Interviewer: The target is a CBS domain-containing protein from Nitrospirota.

Target sequence: MKPHYATVGEIKKTNTLSAREETSAFDIALALLESGFHGMPIVNSKDQVVGKVSEIDLIKALMEGKDLKETTAGKVMKICPVVIDEATPLEEVAHYMMQFHLFRIPVVDEENHLVGTVTRHDVLRGWMGALGLTQEGFWG

Starting antibody Fv: VH: EVQLQQSGGELAKPGASVKMSCKSSGYTSSGRLVHWAKQAAGAGLEWIGYINLDRGTTAYNAAFKGKATLAADKSSSTAYMAAAALTSEDSAVYYCARGDGKRIAYWGQGTTLTVSS VL: DVLMTQAPLTLPVSLGDQASISCRSSQALQQNTMVDELEWYLQKPGQSPALLIYKASFRASGVPDRFSGSGSGTDFTLKISRVEAEDLGVYYCFQKSLDSGTFGGGTKLEIK

Modelled complex:
């Protein structure tokens, strides 16, 4: 069964964790540890997504002997494998999550400004809700 | 469904200016950029630029900087393209287009500009 | 500047044939990242362009499944498994990024 009428705009979270390119990698590591998130998008001064930093990226920097206080998000970040927009169907999001093994995908507008995020949990909830399979759509 | 209605055809003299419009009707929650393209008779499509209806931000193809100026009126959901110092090379059909998210899904009917020589 | 080159410029077919149209960029496009997207459009005679494919491979709403897009990097292909009369017209690829956009030169699909 397919969620023909459900899109990212209907399920995205707008209060998301992000950091600037100039943010220290140390501060990012603290934010991930406090939040329990495995990574976050990195934005420029215009709030446009320019990359992501994951826990594994920070671990790699540590293994290379880098001082996280002496480096920045911009220097350790990776290109996002994918970003999505509010009109993206949930089936397409699921495809990206399976293809790139992602737990979370940044949501952007047409000028690439960060406007939210979608997790696997959000996709599953939205898909089940669109099929009428749950009464518990309050996890937002 | 979003529909784009472009202003009527224009006949202009060389050296004149023109301003054409593109009005959106219907609902879209996510497409704020209005793109513009030129298609001279017998030719392919050429991207001019875009304007964000909400923010007024623009981007231009370098080939059209100084020729085209994009503007918007958010309250009427209308985008405008102006061109000055017209020559016969500006004769073309001009399209506006608008997104459903990032996908450019909605196209106007085109405005024909004829610059007499 | 990103240049988009389409081939062939004219593609004569019989109805029911398969058709394949290529689009090549001068620089690698990142279809799964922040800034670059590849789209395909059909402009039927006397009509405005209409979106067929976005992000290189996803069909727009209402586009028949005989249309498929593929490719990445510099090389992209649009295929039509069985050409119908309504498919005739000029096909354009379009690369867009944050602050730029470029159409390919077009491929005219016509009856032999």
């Amino acid at each position: 069964m397919k969620p023909h009428y459900a899109t990212v705009g209907e399920i995205k979270k707008t209060n998301t964790l992000s950091a600037r390119e100039e943010t220290s990698a140390f501060d990012i590591a603290l934010a991930l540890l406090e939040s329990g998130f495995h990574g976050m998008p990195i934005v420029n001064s215009k709030d446009q997504v320019v990359g992501k930093v994951s826990e594994i990226d920070l671990i790699k920097a540590l293994m290379e002997g880098k001082d996280l206080k002496e480096t920045t998000a911009g220097k350790v970040m990776k290109i996002c494998p994918v970003v999505i927009d509010e009109a993206t169907p949930l089936e397409e999001v699921a495809h990206y999550m399976m293809q790139f093994h992602l737990f979370r995908i940044p949501v952007v507008d047409e000028e690439n400004h960060l406007v939210g995020t979608v997790t696997r949990h959000d996709v599953l909830r939205g898909w089940m809700g669109a099929l009428g399979l749950t009464q518990e759509g309050f996890w937002g | 469904e979003v529909q784009l209605q472009q202003s009527g055809g224009e006949l202009a003299k060389p050296g004149a200016s023109v301003k054409m419009s593109c009005k959106s009707s219907g609902y879209t929650s996510s497409g704020r950029l209005v793109h513009w393209a030129k298609q001279a008779a017998g030719a392919g499509l050429e991207w001019i630029g875009y304007i964000n209806l909400d923010r007024g931000t623009t981007a231009y193809n370098a080939a059209f900087k100084g020729k085209a100026t994009l503007a918007a009126d958010k309250s009427s959901s209308t985008a405008y393209m102006a061109a000055a110092a017209l020559t016969s090379e500006d004769s073309a059909v001009y399209y506006c287009a608008r997104g459903d998210g990032k996908r450019i899904a909605y196209w106007g009917q085109g405005t024909t500009l004829t610059v007499s020589s | 500047d990103v240049l988009m080159t389409q081939a062939p410029l004219t593609l004569p077919v019989s109805l029911g044939d398969q058709a394949s149209i290529s689009c090549r960029s001068s620089q690698a496009l990142q279809q799964n990242t922040m800034v670059d997207e590849l789209e395909w459009y059909l402009q039927k005679p006397g009509q405005s362009p209409a979106l067929l494919i976005y992000k290189a491979s996803f069909r727009a709403s209402g586009v028949p499944d005989r249309f498929s897009g593929s490719g990445s990097g510099t090389d992209f292909t649009l295929k039509i498994s069985r050409v119908e009369a309504e498919d005739l017209g000029v096909y354009y690829c379009f690369q867009k990024s944050l602050d730029s956009g470029t159409f390919g030169g077009g491929t005219k699909l016509e009856i032999k």

Designer: All the structures and binding outcomes here are computed by a model rather than measured.

Interviewer: With each chain numbered sequentially, the first round changes heavy arginine 32 to glutamine and heavy leucine 33 to isoleucine. What happens?

Designer: Both original CDR-H1 residues hydrogen-bond to target Glu110 through their backbones, and the leucine rests against target Glu110 and Glu111. The variant is about as good a predicted binder, so the starting design remains the current lead. The same contacts persist, probably because backbone bonds need no particular side chain and isoleucine resembles leucine.

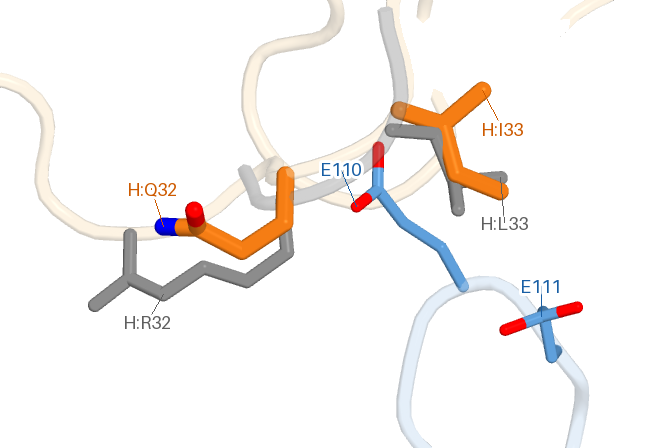
Heavy arginine 32 to glutamine and leucine 33 to isoleucine, with old side chains gray, new ones orange, and target Glu110 and Glu111 blue. Here and below, any dashes link polar atoms that lie close in one sampled model; the text follows the consensus of the predictions, so the two can differ.

Interviewer: What about heavy arginine 103 to lysine with light asparagine 32 to glycine?

Designer: The CDR-H3 arginine hydrogen-bonds to the backbone of target Ala87, while the CDR-L1 asparagine grazes target Cys80, Pro81 and Val82. This is a far poorer predicted binder, with no reliable placement on the target. Lysine lacks arginine's broad hydrogen-bonding group, and glycine may loosen its loop, but either change could be responsible.

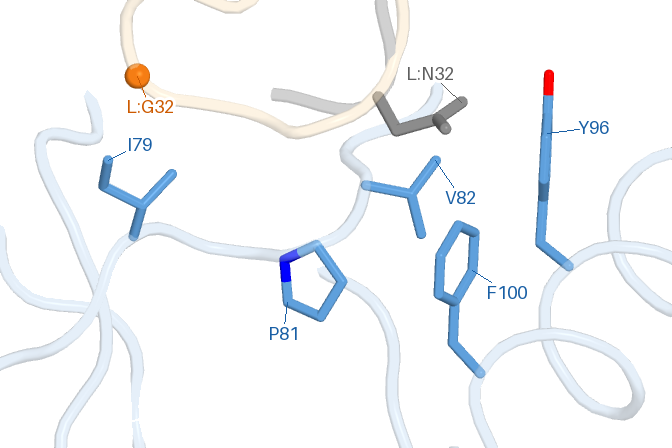
Light asparagine 32 to glycine, overlaid on the earlier design's pose, with target Ile79, Pro81, Val82, Tyr96 and Phe100.

Interviewer: And heavy serine 30 to asparagine with light phenylalanine 58 to glutamate?

Designer: The serine brushes target Glu86, Ala87 and Glu110. The phenylalanine, in CDR-L2, lies against Glu92 and Tyr96 on a target helix. Together the changes give a much poorer predicted binder whose position is uncertain. Replacing a ring with a negative charge beside target Glu92 is a plausible cause, though it isn't tested alone.

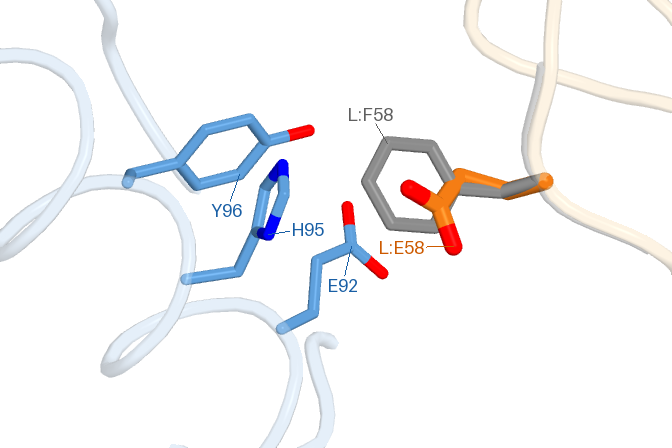
Light phenylalanine 58 to glutamate, overlaid on the earlier design's pose, with target Glu92, His95 and Tyr96.

Interviewer: How does heavy leucine 33 to tyrosine fare?

Designer: The leucine sits against target Glu110 and Glu111, its backbone bonded to the former. With tyrosine, the design is a far poorer predicted binder. No dependable complex emerges, but I suspect the larger ring crowds that target loop.

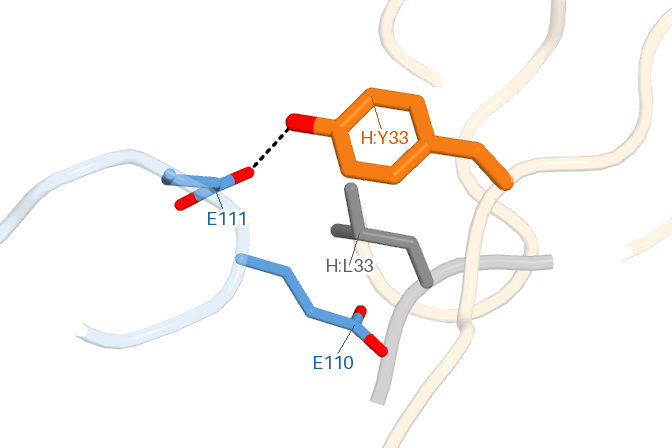
Heavy leucine 33 to tyrosine, beside target Glu110 and Glu111.

Interviewer: And heavy leucine 33 to proline?

Designer: The same packing and backbone bond to target Glu110 are involved. The result is a much poorer predicted binder, without a trustworthy pose. Proline has no backbone amide hydrogen and restricts loop shape, either of which could disrupt that bond.

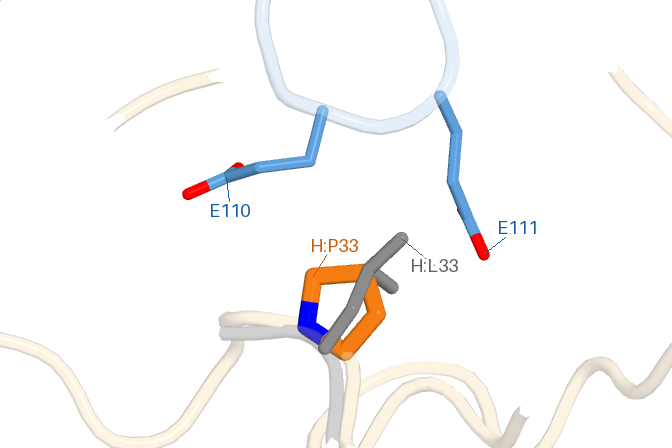
Heavy leucine 33 to proline, beside target Glu110 and Glu111.

Interviewer: What does heavy glycine 99 to histidine do?

Designer: This CDR-H3 glycine only skims target Glu110. The variant is a comparable predicted binder and isn't carried forward. Histidine skims the same residue. Elsewhere, heavy Arg55 gains a salt bridge to target Glu111 and heavy Arg103 meets target Pro89, while heavy Lys102 loses its contacts with target Asp85, Glu110 and Asn112. The gains and losses may cancel.

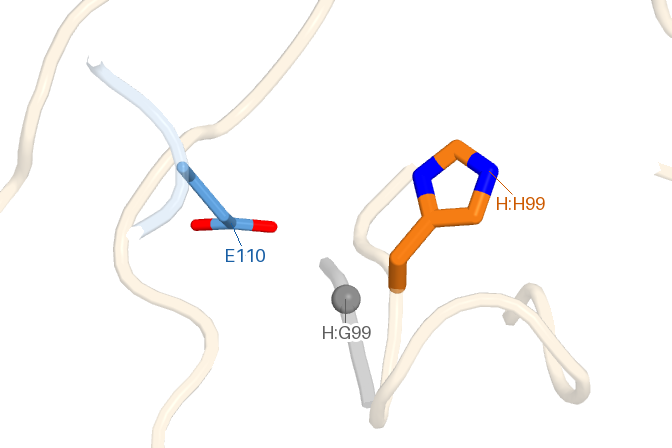
Heavy glycine 99 to histidine, with target Glu110.

Interviewer: Next is heavy glycine 101 to aspartate.

Designer: That glycine lightly touches target Asp85, Ala87 and Glu110. Aspartate makes the design a far poorer predicted binder, which cannot be placed with confidence. An acid near these target acids is probably repelled, and there may be little room for any side chain.

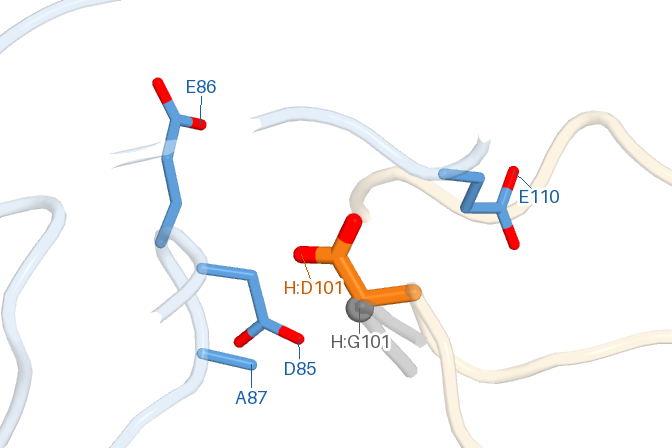
Heavy glycine 101 to aspartate, with target Asp85, Glu86, Ala87 and Glu110.

Interviewer: What about its neighbour, heavy lysine 102 to methionine?

Designer: The lysine lies against target Glu110, hydrogen-bonds to target Asn112, and bonds through its backbone to target Asp85. The methionine version is a better predicted binder and becomes the current lead. It keeps the backbone bond and packs against target Asp85, giving up the other contacts. Despite the surrounding acids, a flexible, uncharged chain may suit this spot because it costs less to remove from water.

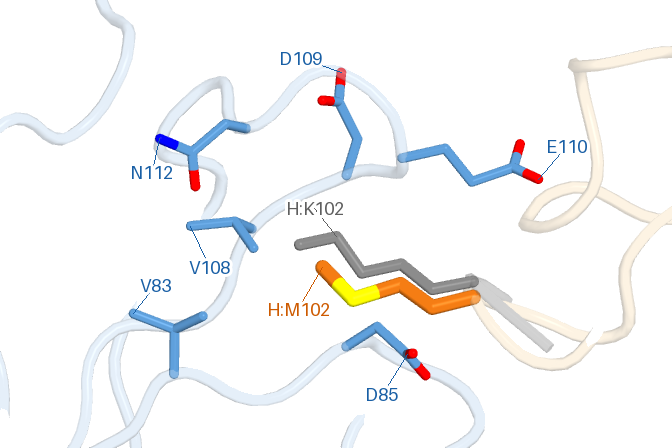
Heavy lysine 102 to methionine, with target Val83, Asp85, Val108, Asp109, Glu110 and Asn112.

Interviewer: On that background, what comes of heavy leucine 33 to phenylalanine?

Designer: The leucine still contacts target Glu110 and Glu111. Phenylalanine yields a much poorer predicted binder, with no convincing pose. Since tyrosine behaves alike, the likely problem is the bulk of the ring, with or without a hydroxyl.

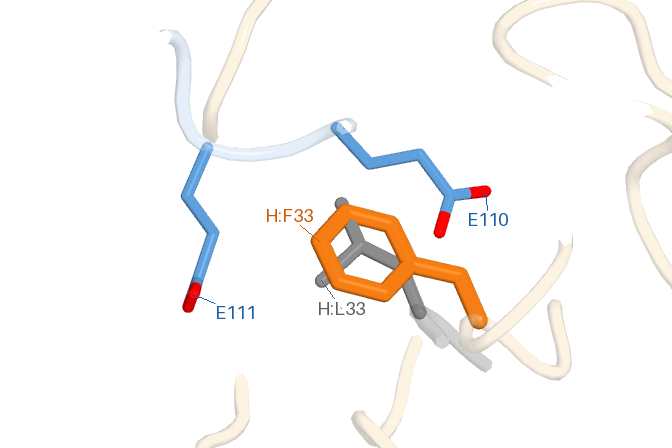
Heavy leucine 33 to phenylalanine, beside target Glu110 and Glu111.

Interviewer: And heavy tyrosine 50 to leucine?

Designer: This CDR-H2 tyrosine hydrogen-bonds to target Glu111 in the starting design, though it only brushes it in the current lead. The variant is a poorer predicted binder. Leucine makes no consistent target contact, and heavy Thr57 loses its hydrogen bond to target Glu111. The tyrosine may help organize the polar groups around that glutamate.

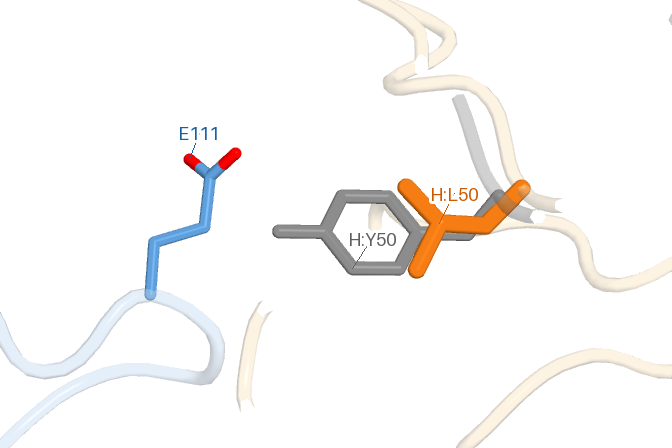
Heavy tyrosine 50 to leucine, with target Glu111.

Interviewer: The next round pairs heavy glycine 101 to aspartate with light leucine 98 to glycine.

Designer: The glycine grazes target Asp85, Ala87 and Glu110, and the CDR-L3 leucine rests on target Glu111 and Asn112. This pair produces a far poorer predicted binder, and its contacts can't be trusted. The aspartate has a similar effect alone in the starting design, so it may suffice here. The cost of removing the leucine is unknown.

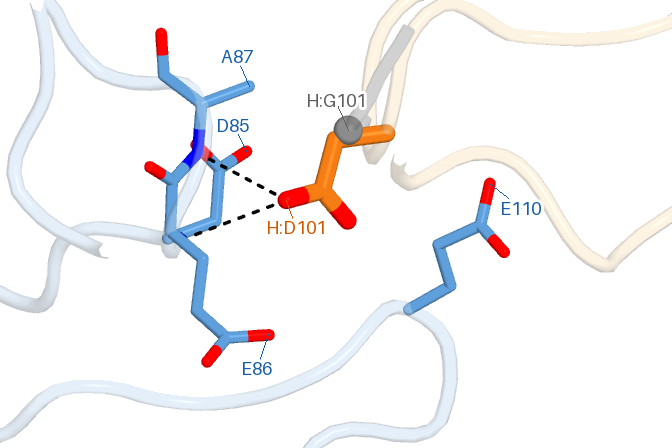
Heavy glycine 101 to aspartate, near target Asp85, Glu86, Ala87 and Glu110.

Interviewer: How about heavy glycine 31 to lysine with heavy threonine 57 to serine?

Designer: The glycine just reaches target Glu110, and the threonine hydrogen-bonds to target Glu111. The design is a much poorer predicted binder, with no settled placement. Lysine's charge suits the nearby acids and serine keeps a hydroxyl, so the contacts offer no clear explanation. CDR-H1 may need glycine's flexibility, or threonine's methyl may orient its hydroxyl.

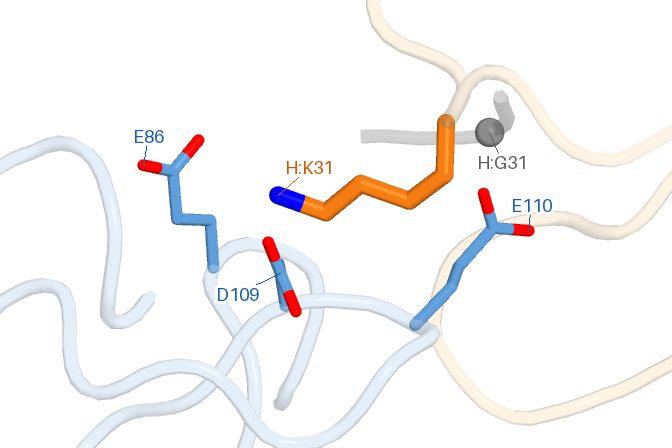
Heavy glycine 31 to lysine, with target Glu86, Asp109 and Glu110.

Interviewer: What follows from heavy leucine 33 to isoleucine with heavy methionine 102 to tyrosine?

Designer: The leucine contacts target Glu110 and Glu111, and the methionine contacts target Asp85. This is a poorer predicted binder than the current lead. Both positions keep their backbone bonds, but isoleucine packs only against target Glu110, and tyrosine lies there too instead of against Asp85. Isoleucine appears tolerated in the first round, so I suspect the tyrosine, though neither change is isolated.

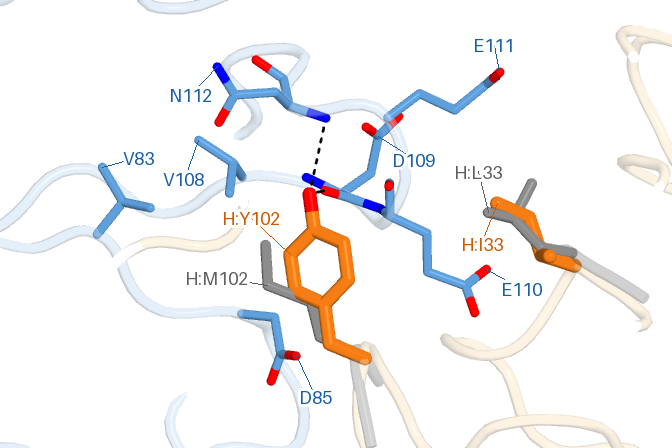
Heavy leucine 33 to isoleucine and methionine 102 to tyrosine, with target residues including Asp85, Glu110 and Glu111.

Interviewer: And light asparagine 32 to serine?

Designer: In the current lead, the asparagine leans on target Phe100. Serine leaves the design about equal as a predicted binder, so it isn't kept. It makes only glancing contact with target Ile79 and Cys80, suggesting that this position's contact with Phe100 is dispensable.

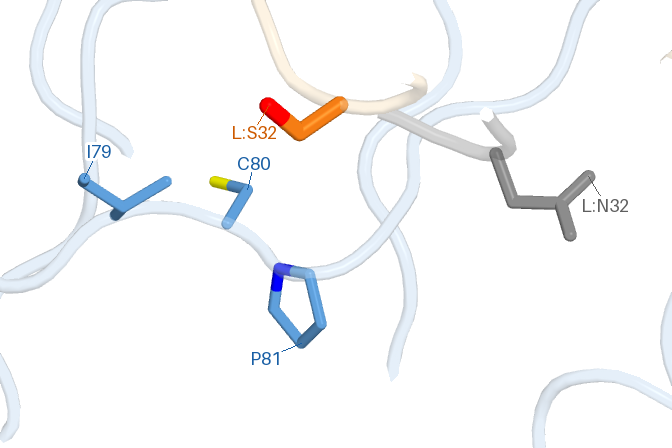
Light asparagine 32 to serine, with the old binder overlaid on the new pose beside target Ile79, Cys80 and Pro81.

Interviewer: What about heavy glycine 31 to glutamine with heavy arginine 32 to glutamate?

Designer: Both meet target Glu110, the glycine faintly and the arginine through a backbone hydrogen bond. The outcome is a far poorer predicted binder, lacking a reliable pose. Reversing the charge near an acidic target loop could cause repulsion. However, both variants that replace heavy Gly31 fare badly, so losing the glycine could also explain it.

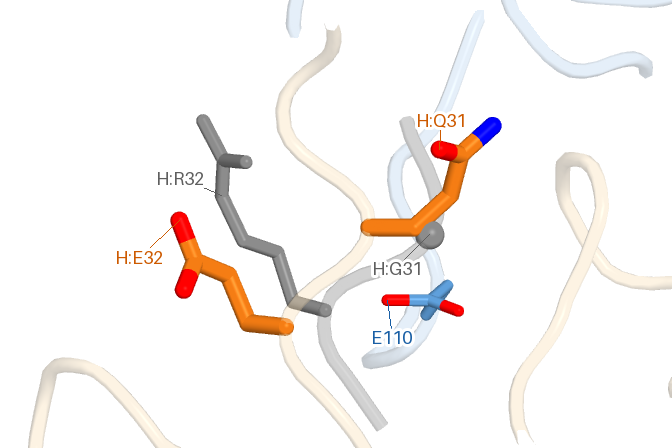
Heavy glycine 31 to glutamine and arginine 32 to glutamate, with target Glu110.

Interviewer: How does heavy arginine 103 to lysine do with light asparagine 32 to aspartate?

Designer: In the current lead, the arginine only skims target Ala87, while the asparagine rests on target Phe100. The pair gives a poorer predicted binder. Lysine still skims target Ala87, aspartate brushes target Ile79, and heavy Arg55 gains a hydrogen bond to target His113. These contacts don't explain the drop well, since serine at light 32 also leaves Phe100 at little cost. The added negative charge or the missing arginine may matter.

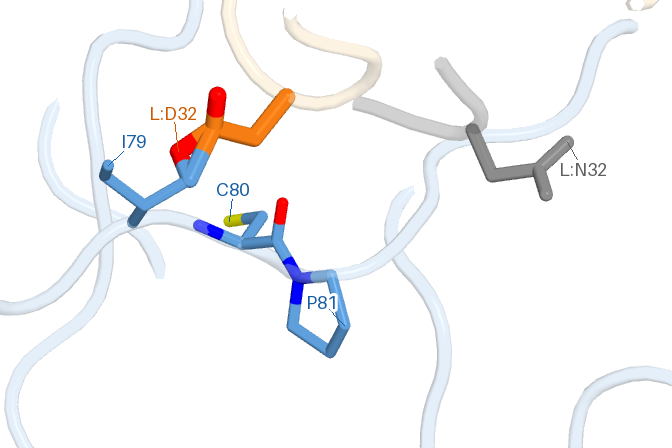
Light asparagine 32 to aspartate, with the old binder overlaid on the new pose beside target Ile79, Cys80 and Pro81.

Interviewer: And heavy leucine 33 to asparagine with light leucine 98 to phenylalanine?

Designer: Both leucines meet the same target loop, the heavy one at Glu110 and Glu111, the light one at Glu111 and Asn112. This variant is a better predicted binder, and both changes enter the current lead. Asparagine keeps the backbone bond and packing with target Glu110, while phenylalanine covers target Glu111 and Asn112. Heavy Arg55 gains a salt bridge to target Asp109 and a hydrogen bond to target His113, and light Thr33 settles against target Val82. A compact polar residue may suit the acidic loop, and the ring may offer more packing surface, but neither change can be credited alone.

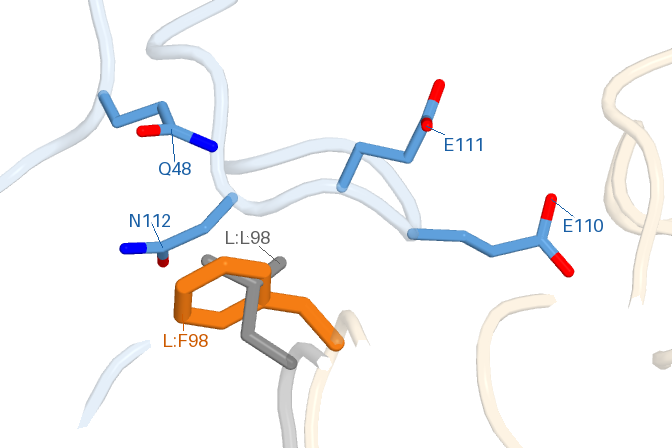
Light leucine 98 to phenylalanine, with target Gln48, Glu110, Glu111 and Asn112.

Interviewer: Which design comes out best overall?

Designer: The one carrying heavy lysine 102 to methionine, heavy leucine 33 to asparagine and light leucine 98 to phenylalanine. It is a far better predicted binder than the start, with moderate confidence in its modelled interface.

Final sequence: VH: EVQLQQSGGELAKPGASVKMSCKSSGYTSSGRNVHWAKQAAGAGLEWIGYINLDRGTTAYNAAFKGKATLAADKSSSTAYMAAAALTSEDSAVYYCARGDGMRIAYWGQGTTLTVSS VL: DVLMTQAPLTLPVSLGDQASISCRSSQALQQNTMVDELEWYLQKPGQSPALLIYKASFRASGVPDRFSGSGSGTDFTLKISRVEAEDLGVYYCFQKSFDSGTFGGGTKLEIK

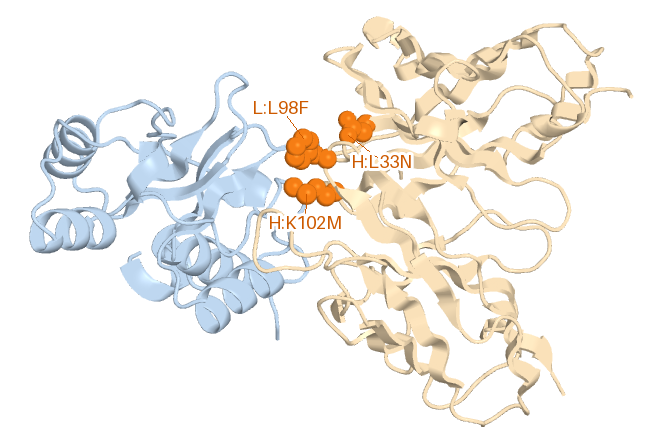
The whole final complex, with the target pale blue, the binder pale orange, and side chains that differ from the start as orange spheres.

Interviewer: So what does this target want from a binder?

Designer: The predictions favor surrounding its loop from Asp109 to His113 with polar partners. Heavy Arg32 and Asn33 bond to target Glu110 through their backbones. Heavy Tyr50, Asn52 and Thr57 hydrogen-bond to target Glu111, and heavy Arg55 forms salt bridges with target Asp109 and Glu111. Compact side chains are favored at heavy 33, with asparagine doing best alongside light Phe98.

They also favor flexible, nonpolar methionine at heavy 102, against target Asp85, Val108 and Glu110, while heavy Arg103 supplies a positive charge to Asp85. On the light chain, Met34 and Val35 offer hydrophobic surface around target Pro81, Val82 and Phe100, and Tyr54 and Lys55 bond to target Glu92, though no round varies these residues. Light Phe58 lays its ring against the target helix.

The predictions argue against aromatic rings or proline at heavy 33, aspartate at heavy 101, and leucine at heavy 50. More tentatively, since the evidence comes from paired changes, they favor keeping heavy Gly31 and Arg103, and avoiding tyrosine at heavy 102 and new acids at heavy 32, light 32 or light 58.